Mutating a nanobody against a Parasphingorhabdus carboxypeptidase-like regulatory domain

The surface this nanobody covers is made mostly of strands, with exposed leucine, isoleucine and alanine side chains bordered by polar and charged residues. It belongs to a carboxypeptidase-like regulatory domain-containing protein from Parasphingorhabdus sp. Every structure and binding outcome here is a computed prediction, with no measurement behind it.

Target sequence, possibly one domain of the protein: MNEPDLLIKGQVVGEDGHGIGQALVTVEGSVNFPEIAMITDDAGNFSVRLPLGDCTLQASAPDKRHGSLKICPRSGASFRIIVR

Starting nanobody: QVQLQESGGGLVQPGGSLRLSCAASGTGSLSKLVGWYRQAPGKERELVASIFSRGYTSYAESVEGRFTISRDNVKNTLYLQMNSLKPEDTAMYYCRDFLKDSWGQGTQVTVSS

In silico complex, binder last:
Amino acid sequence: MNEPDLLIKGQVVGEDGHGIGQALVTVEGSVNFPEIAMITDDAGNFSVRLPLGDCTLQASAPDKRHGSLKICPRSGASFRIIVR
Amino acid sequence: QVQLQESGGGLVQPGGSLRLSCAASGTGSLSKLVGWYRQAPGKERELVASIFSRGYTSYAESVEGRFTISRDNVKNTLYLQMNSLKPEDTAMYYCRDFLKDSWGQGTQVTVSS
């Protein structure tokens, strides 16, 4: 893989702002977008390398809460995904 | 609706192996994104591994290199091969279909020293 990618950091949180560990974060994009999945740490943090272009992050918490966030990755960006 | 049933748990010595199965039944099949969680007594559920229908996998650091997730889309079954088991792997293991938000009832794995 020689396409540029960006290291993106984020956090999965509940509506109260508390980080959600052990959540699965997946990335959805165009047809050729790579299948990517990450597991959040105890504070809800994750990092992922994403190609340039719009994509959607999906989060699935162990307690059945879900969230999604459409993003445009850029250098130095960080994102919060709220699960409900 | 998909109904999930785990099997293959049991008592094993440290260093041993077990293979867990999760059979899907009912009117649906496993979605493209399924995986395994575990819960030890007194602890929160931990995501162990996930697998896409096309075979991409993700593992918790604590199990990487020892556990292998796989799926058989014809048999509608999810597997977890657990090798080099340790006492800290003792837990109730649950399969989950992430897109259908379905959970199995769990199968107990006990690794006694």

Numbering is sequential along each chain, not by an antibody scheme. Residues belong to the binder unless assigned to the target. Each mutant is made from the template, meaning the best design so far.

1. L33->S changes a CDR1 leucine that rests against target L24 and T26. With L33->S, the nanobody is likely a poorer binder than the template. No reliable bound structure emerges. Serine is small and polar, so it plausibly leaves part of this nonpolar patch uncovered. L33 stays.

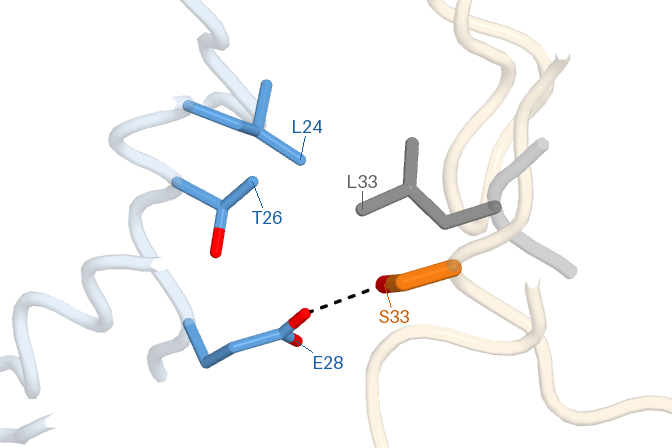
L33->S beside target L24, T26 and E28, with the old side chain gray, the new one orange and target residues blue. Here and below, any dashes link polar atoms that lie close in one sampled model; the text counts only contacts that most of the models share.

2. D101->Y replaces a CDR3 aspartate lying against target K64. The predicted annotation for D101->Y is affinity-reducing. The mutant cannot be placed on the target with confidence. A bulky neutral ring may suit the surroundings of a lysine less well than a short acidic side chain. D101 stays.

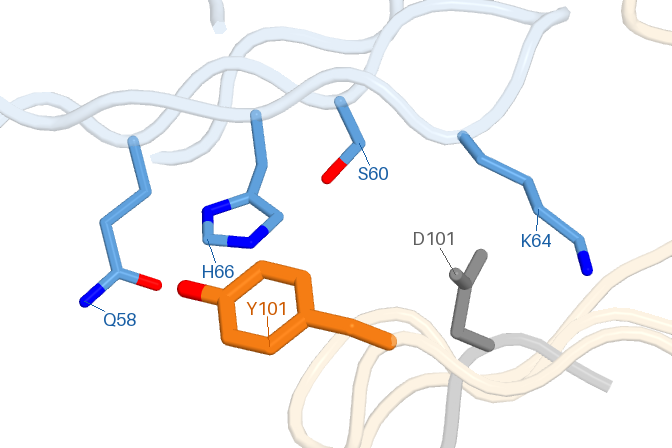
D101->Y with target Q58, S60, K64 and H66.

3. R54->P alters a CDR2 arginine in contact with target E35. The R54->P variant is predicted to be a weaker binder than the template. Its binding geometry is uncertain. Proline restricts the backbone and has no amide hydrogen to donate, so the cost may lie in the shape of the loop. The mutation is dropped.

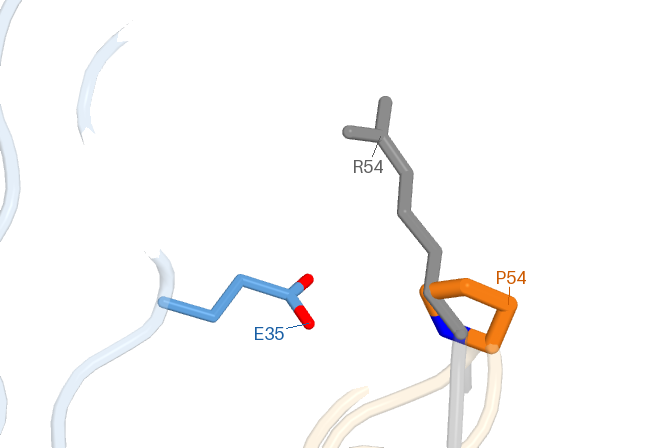
R54->P laid onto the template's pose, beside target E35.

4. Y59->F removes the hydroxyl from a CDR2 tyrosine that only grazes target I39. Under Y59->F, the modelled affinity hardly moves. Phenylalanine makes the same marginal contact, which suggests that the hydroxyl contributes little at this edge of the interface. The template keeps Y59.

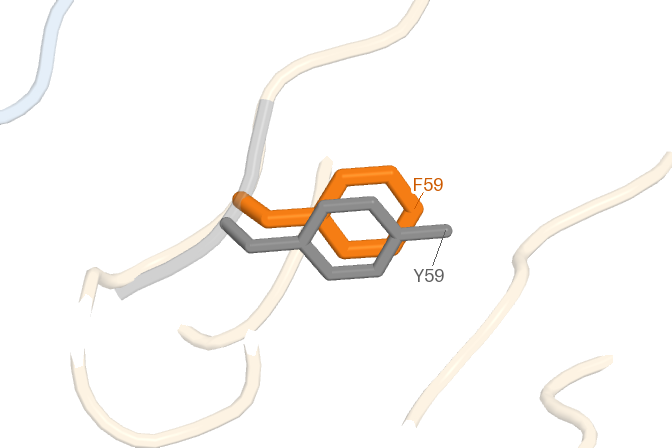
Y59->F, with no target residue close enough to be drawn.

5. F52->I replaces a CDR2 ring that spans target T26, E35, I36 and A37. F52->I likely makes a poorer binder than the template. There is no dependable model of the new contacts. Isoleucine is still hydrophobic, but it is shorter and branches next to the backbone, so it may not reach across the same surface. F52 stays.

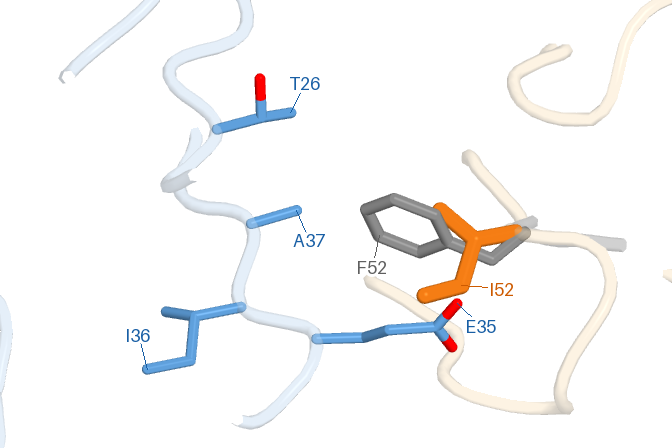
F52->I laid onto the template's pose, with target T26, E35, I36 and A37.

6. S58->T adds a methyl group to a CDR2 serine that scarcely reaches target A37 and I39. The computed annotation for S58->T is affinity-enhancing. Threonine now sits against both residues. Its methyl probably fills a small gap beside these nonpolar side chains while adding little bulk. This mutant becomes the template.

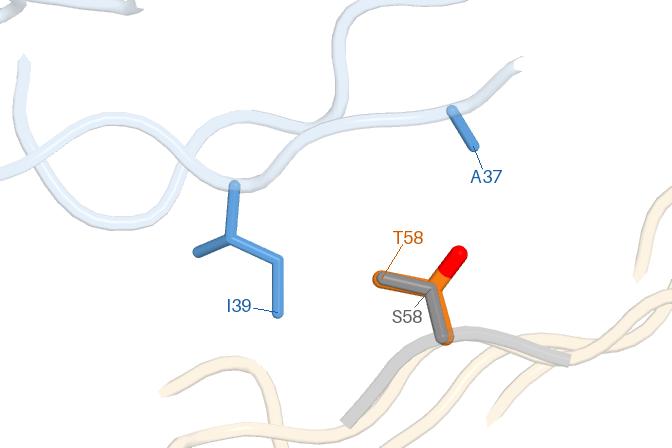
S58->T with target A37 and I39.

7. F52->Y and R54->N come together. F52 covers target T26, E35, I36 and A37, while R54 lies along target E35 and forms a salt bridge with it. This variant is predicted to bind far more weakly than the template, and its placement is unresolved. The added hydroxyl may be hard to bury, and asparagine gives up the positive charge, but the two effects cannot be separated. Neither mutation is kept.

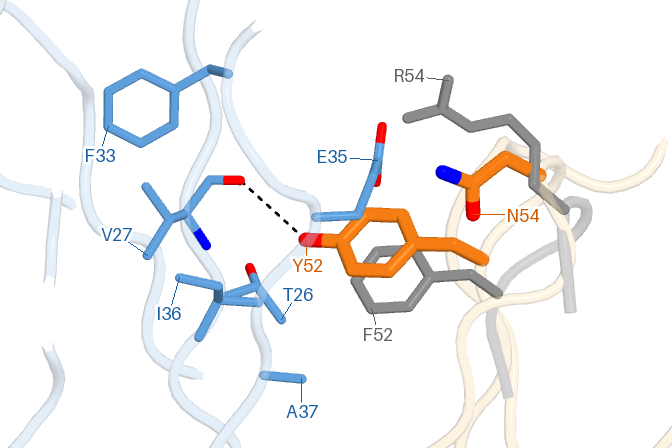
F52->Y and R54->N with target T26, V27, F33, E35, I36 and A37.

8. S50->A takes the hydroxyl off a CDR2 serine that touches target L24. Under S50->A, the predicted affinity moves upward. Alanine touches the same leucine, so the gain seems to come from better-matched chemistry: a methyl can lie against a hydrocarbon side chain without the cost of stripping water from a hydroxyl. The template now carries A50 and T58.

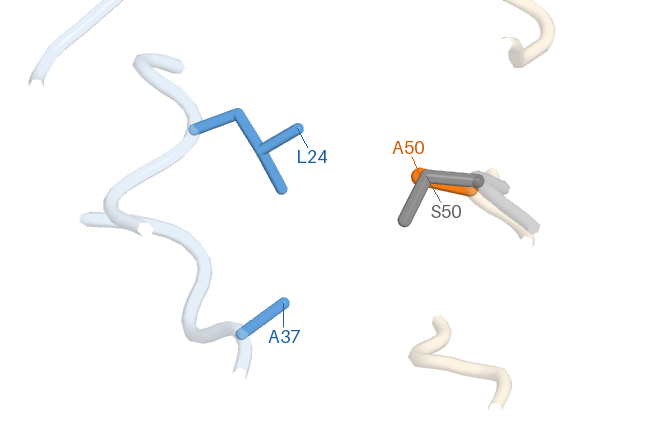
S50->A with target L24 and A37.

9. L33->I and R54->V change the leucine resting on target L24 and the arginine salt-bridged to target E35. With both, the binder is likely on par with the template. I33 only brushes target L24 and T26, V54 contacts target E35 without a charge pair, and F52 loses touch with target I36. The salt bridge appears dispensable here, although one mutation could be offsetting the other. The template is unchanged.

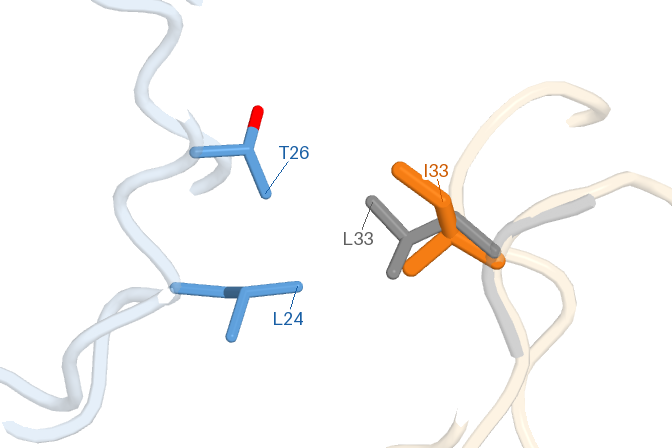
L33->I with target L24 and T26.

10. F98->Y adds a hydroxyl to the CDR3 ring that lies against target L24 and S60. The predicted annotation for F98->Y is strongly affinity-reducing. No trustworthy complex is available to inspect. Such a large effect from one hydroxyl suggests that the ring's surroundings accept extra length or polarity poorly. F98 stays.

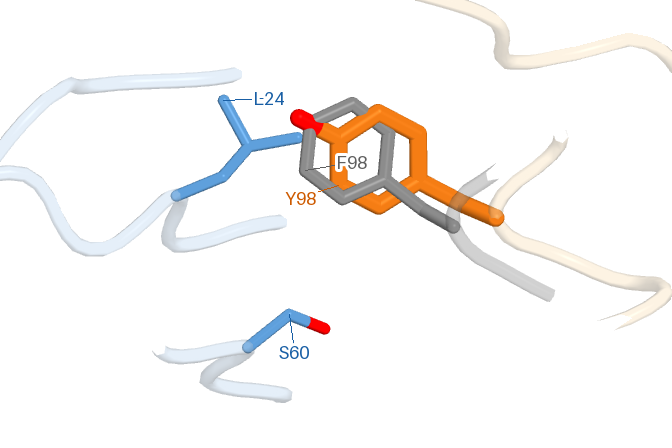
F98->Y with target L24 and S60.

11. S53->G removes a CDR2 side chain that has no consistent target contact. The S53->G variant is modelled as a much weaker binder than the template. G53 skims target E35, K32 gains a salt bridge to that glutamate, L33 reaches target T26 and F52 reaches target E28. Meanwhile R54 stops packing against target E35, and D101 loses its hydrogen bond and packing with target H66. Glycine may loosen the loop and let the wider interface shift. S53 stays.

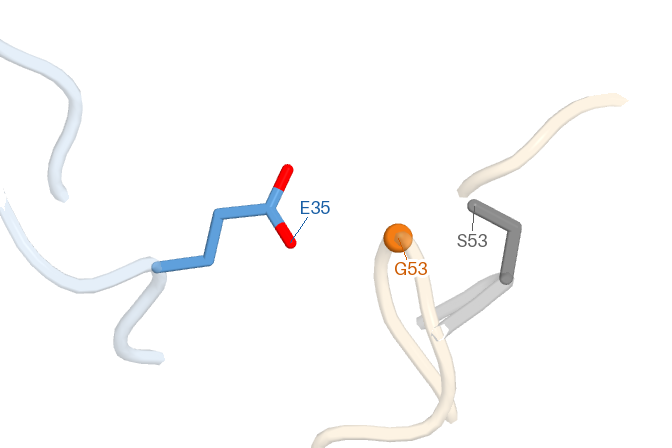
S53->G with target E35.

12. F52->Y is paired with R96->P. F52 lies across target T26, E35, I36 and A37, and R96 in CDR3 hydrogen-bonds to the backbone of target A61. Under these mutations, the expected affinity moves sharply downward, and no bound arrangement is well supported. Proline cannot donate that hydrogen bond and may distort CDR3. Y52 is shared with mutant 7, which casts suspicion on it without isolating its effect. Both mutations are dropped.

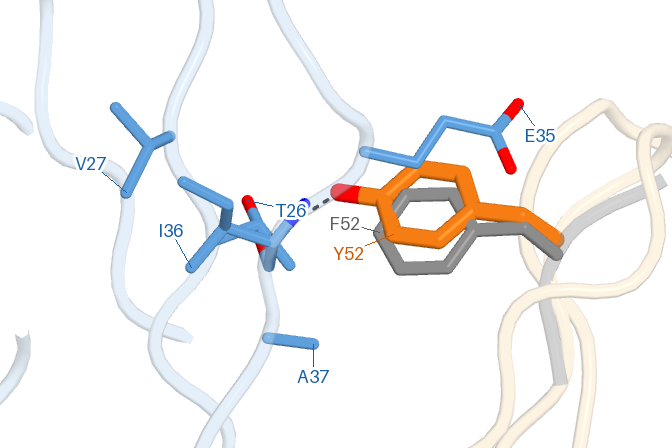
F52->Y with target T26, V27, E35, I36 and A37.

13. D101->L replaces an aspartate that, in the present template, touches target H66 and hydrogen-bonds to it. With D101->L, the nanobody is likely a far poorer binder. Leucine makes only glancing contact with the histidine, and framework L47 no longer packs against target Q22. Leucine branches much as aspartate does but cannot accept a side-chain hydrogen bond, so the lost polar interaction is a reasonable explanation. D101 stays.

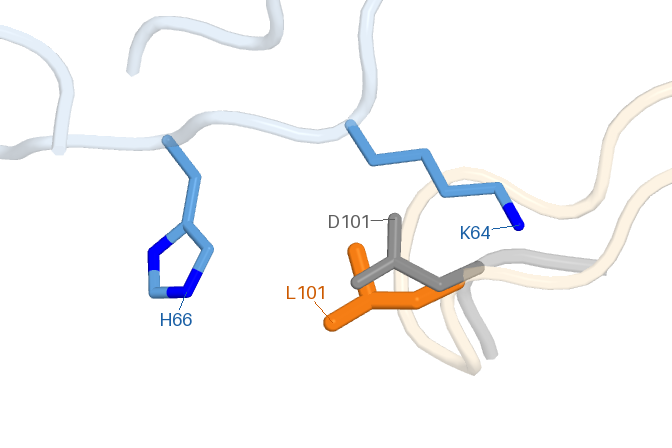
D101->L with target K64 and H66.

14. S53->R puts a long, charged side chain where serine makes no lasting contact with the target. The computed annotation for S53->R is affinity-neutral. Arginine finds no steady partner either. Elsewhere, K32 gains a salt bridge to target E28 and E46 loses contact with target Q22. Set beside mutant 11, this suggests that the position tolerates bulk better than the backbone freedom of glycine. The template keeps S53.

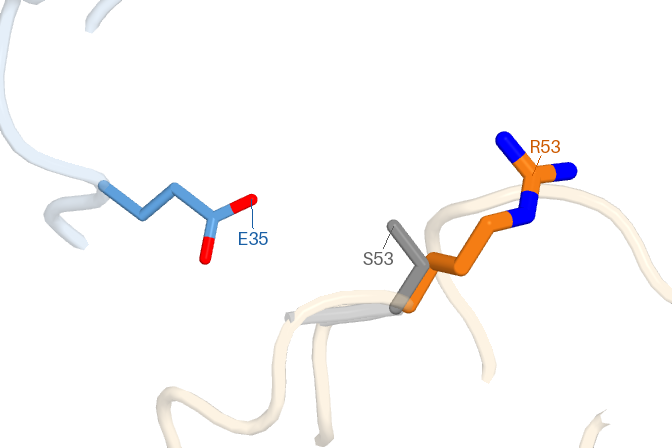
S53->R with target E35.

15. F98->W and D101->E enlarge two CDR3 residues, the ring on target L24 and S60 and the acid hydrogen-bonded to target H66. This variant is predicted to be a far weaker binder than the template. Its contacts cannot be assigned reliably. Each mutation preserves the general chemistry, so size or geometry is the probable trouble, at either position or both. Neither is kept.

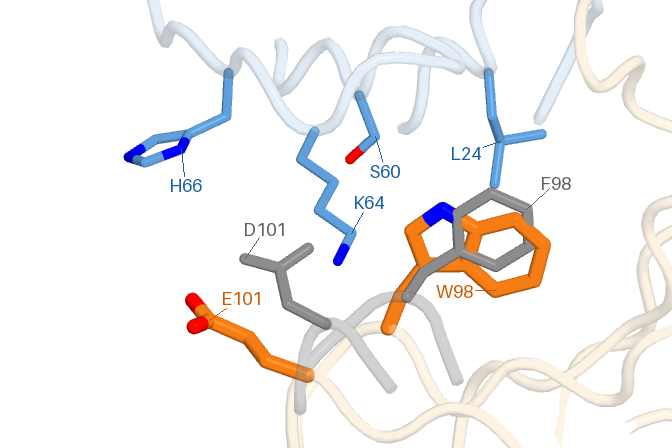
F98->W and D101->E with target L24, S60, K64 and H66.

16. T58->Y replaces the threonine seated against target A37 and I39. Under T58->Y, the modelled affinity falls steeply, and the mutant has no convincing docked position. Taken with the gain from serine to threonine, this suggests a space that accommodates an extra methyl but not an aromatic ring. T58 stays.

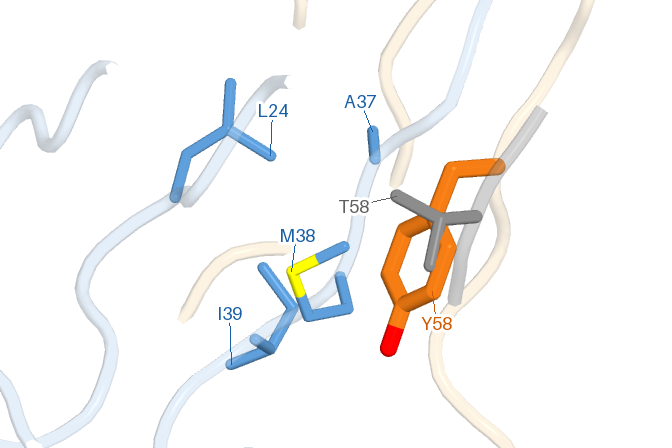
T58->Y with target L24, A37, M38 and I39.

17. F52->M and Y59->R change the ring over target T26, E35, I36 and A37 and the tyrosine at the fringe of target I39. With both, the nanobody is likely a far better binder than the template. M52 keeps those partners except target A37, and R59 still only grazes target I39. L33 gains contact with target T26, and S53 now hydrogen-bonds to target E35 through both backbone and side chain. Flexible methionine may let CDR2 settle around the glutamate, though a contribution from R59 cannot be excluded. Both mutations enter the template.

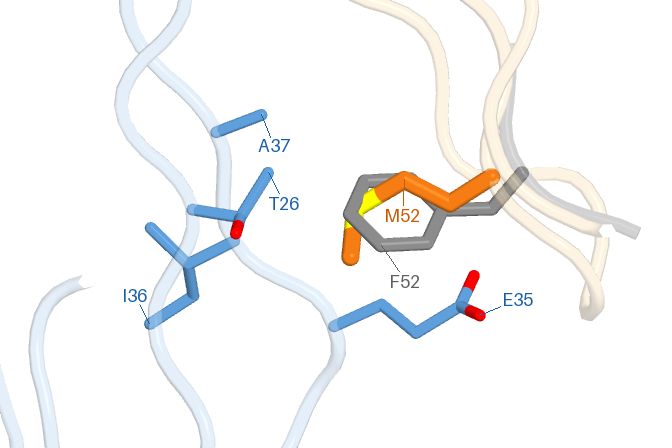
F52->M with target T26, E35, I36 and A37.

18. F98->Y is made on the new template, where the ring contacts target L24. The predicted annotation for F98->Y is strongly affinity-reducing. Y98 touches target L24 and S60, and Y56 gains a hydrogen bond to the backbone of target A37. However, framework Y37 loses its bond to the backbone of target Q22, and D101 loses its hydrogen bonds to target K64 and H66. Making room for the hydroxyl may displace these polar contacts, which would also fit mutant 10. F98 stays.

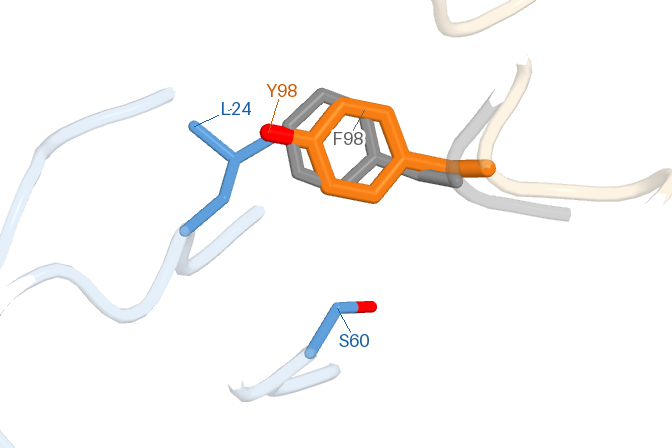
F98->Y beside target L24 and S60.

19. G55->A comes with D101->Y. G55 in CDR2 hydrogen-bonds through its backbone to target E35. D101 lies against target K64 and H66, bonding to the first through its backbone and to the second through its side chain. This variant is expected to bind far more weakly than the template, and its bound structure is uncertain. Y101 is already unfavorable alone in mutant 2, on the starting design. Alanine may also strain the CDR2 turn, but its share is unknown. Both are dropped.

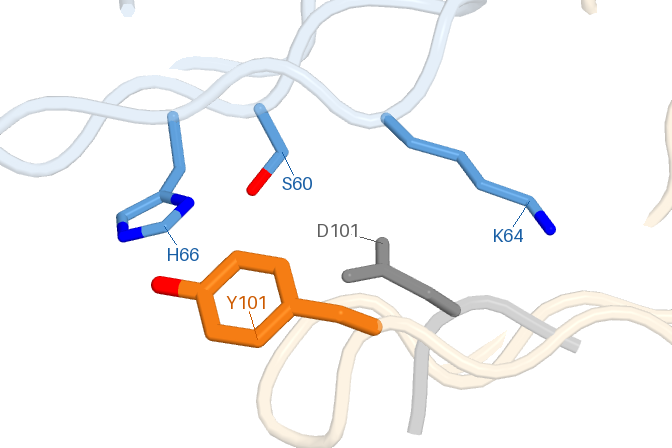
D101->Y with target S60, K64 and H66.

The best design overall is mutant 17, which carries S50->A, F52->M, S58->T and Y59->R. It is predicted to bind far better than the starting nanobody, and its interface is modelled with confidence.

Final sequence: QVQLQESGGGLVQPGGSLRLSCAASGTGSLSKLVGWYRQAPGKERELVAAIMSRGYTTRAESVEGRFTISRDNVKNTLYLQMNSLKPEDTAMYYCRDFLKDSWGQGTQVTVSS

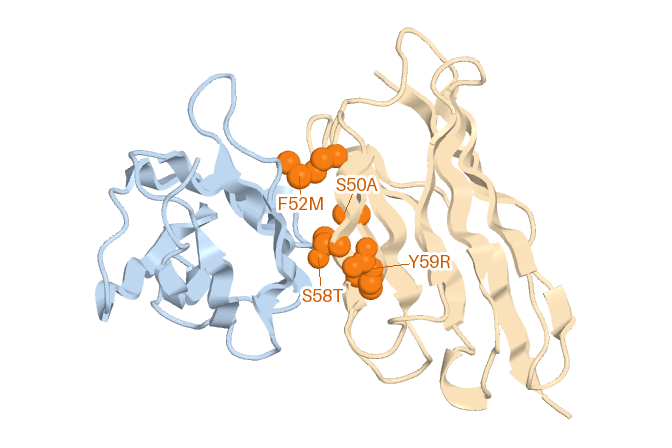
The whole final complex, with the target pale blue, the binder pale orange and the side chains that differ from the start as orange spheres.

Against this target, the predictions favor closely fitted, largely nonpolar cover for the exposed strands. Binder L33, L47, A50 and F98 gather around target L24, with alanine preferred to serine at 50. Threonine at 58 supplies modest bulk against target A37 and I39. At 52, over target T26, E35 and I36, the favored design has a flexible methionine, although its benefit is seen only together with R59.

Around that core, the predictions favor preserving hydrogen bonds. The binder backbone from S53 to Y56 holds target E35, and the shape of this loop seems to matter more than the charge at 54. Binder Y37 and L47 bond to target Q22, and R96 to the backbone of target A61, though none is mutated alone. Position 101 is best served by aspartate beside target K64 and H66.

The single changes predicted to weaken binding, and so best avoided, are serine at 33, isoleucine at 52, glycine at 53, proline at 54, tyrosine at 58 or 98, and leucine or tyrosine at 101. Wherever a new or larger aromatic side chain is tried, alone or in a pair, the design is predicted to bind less well, so this surface appears to reward fit more than bulk.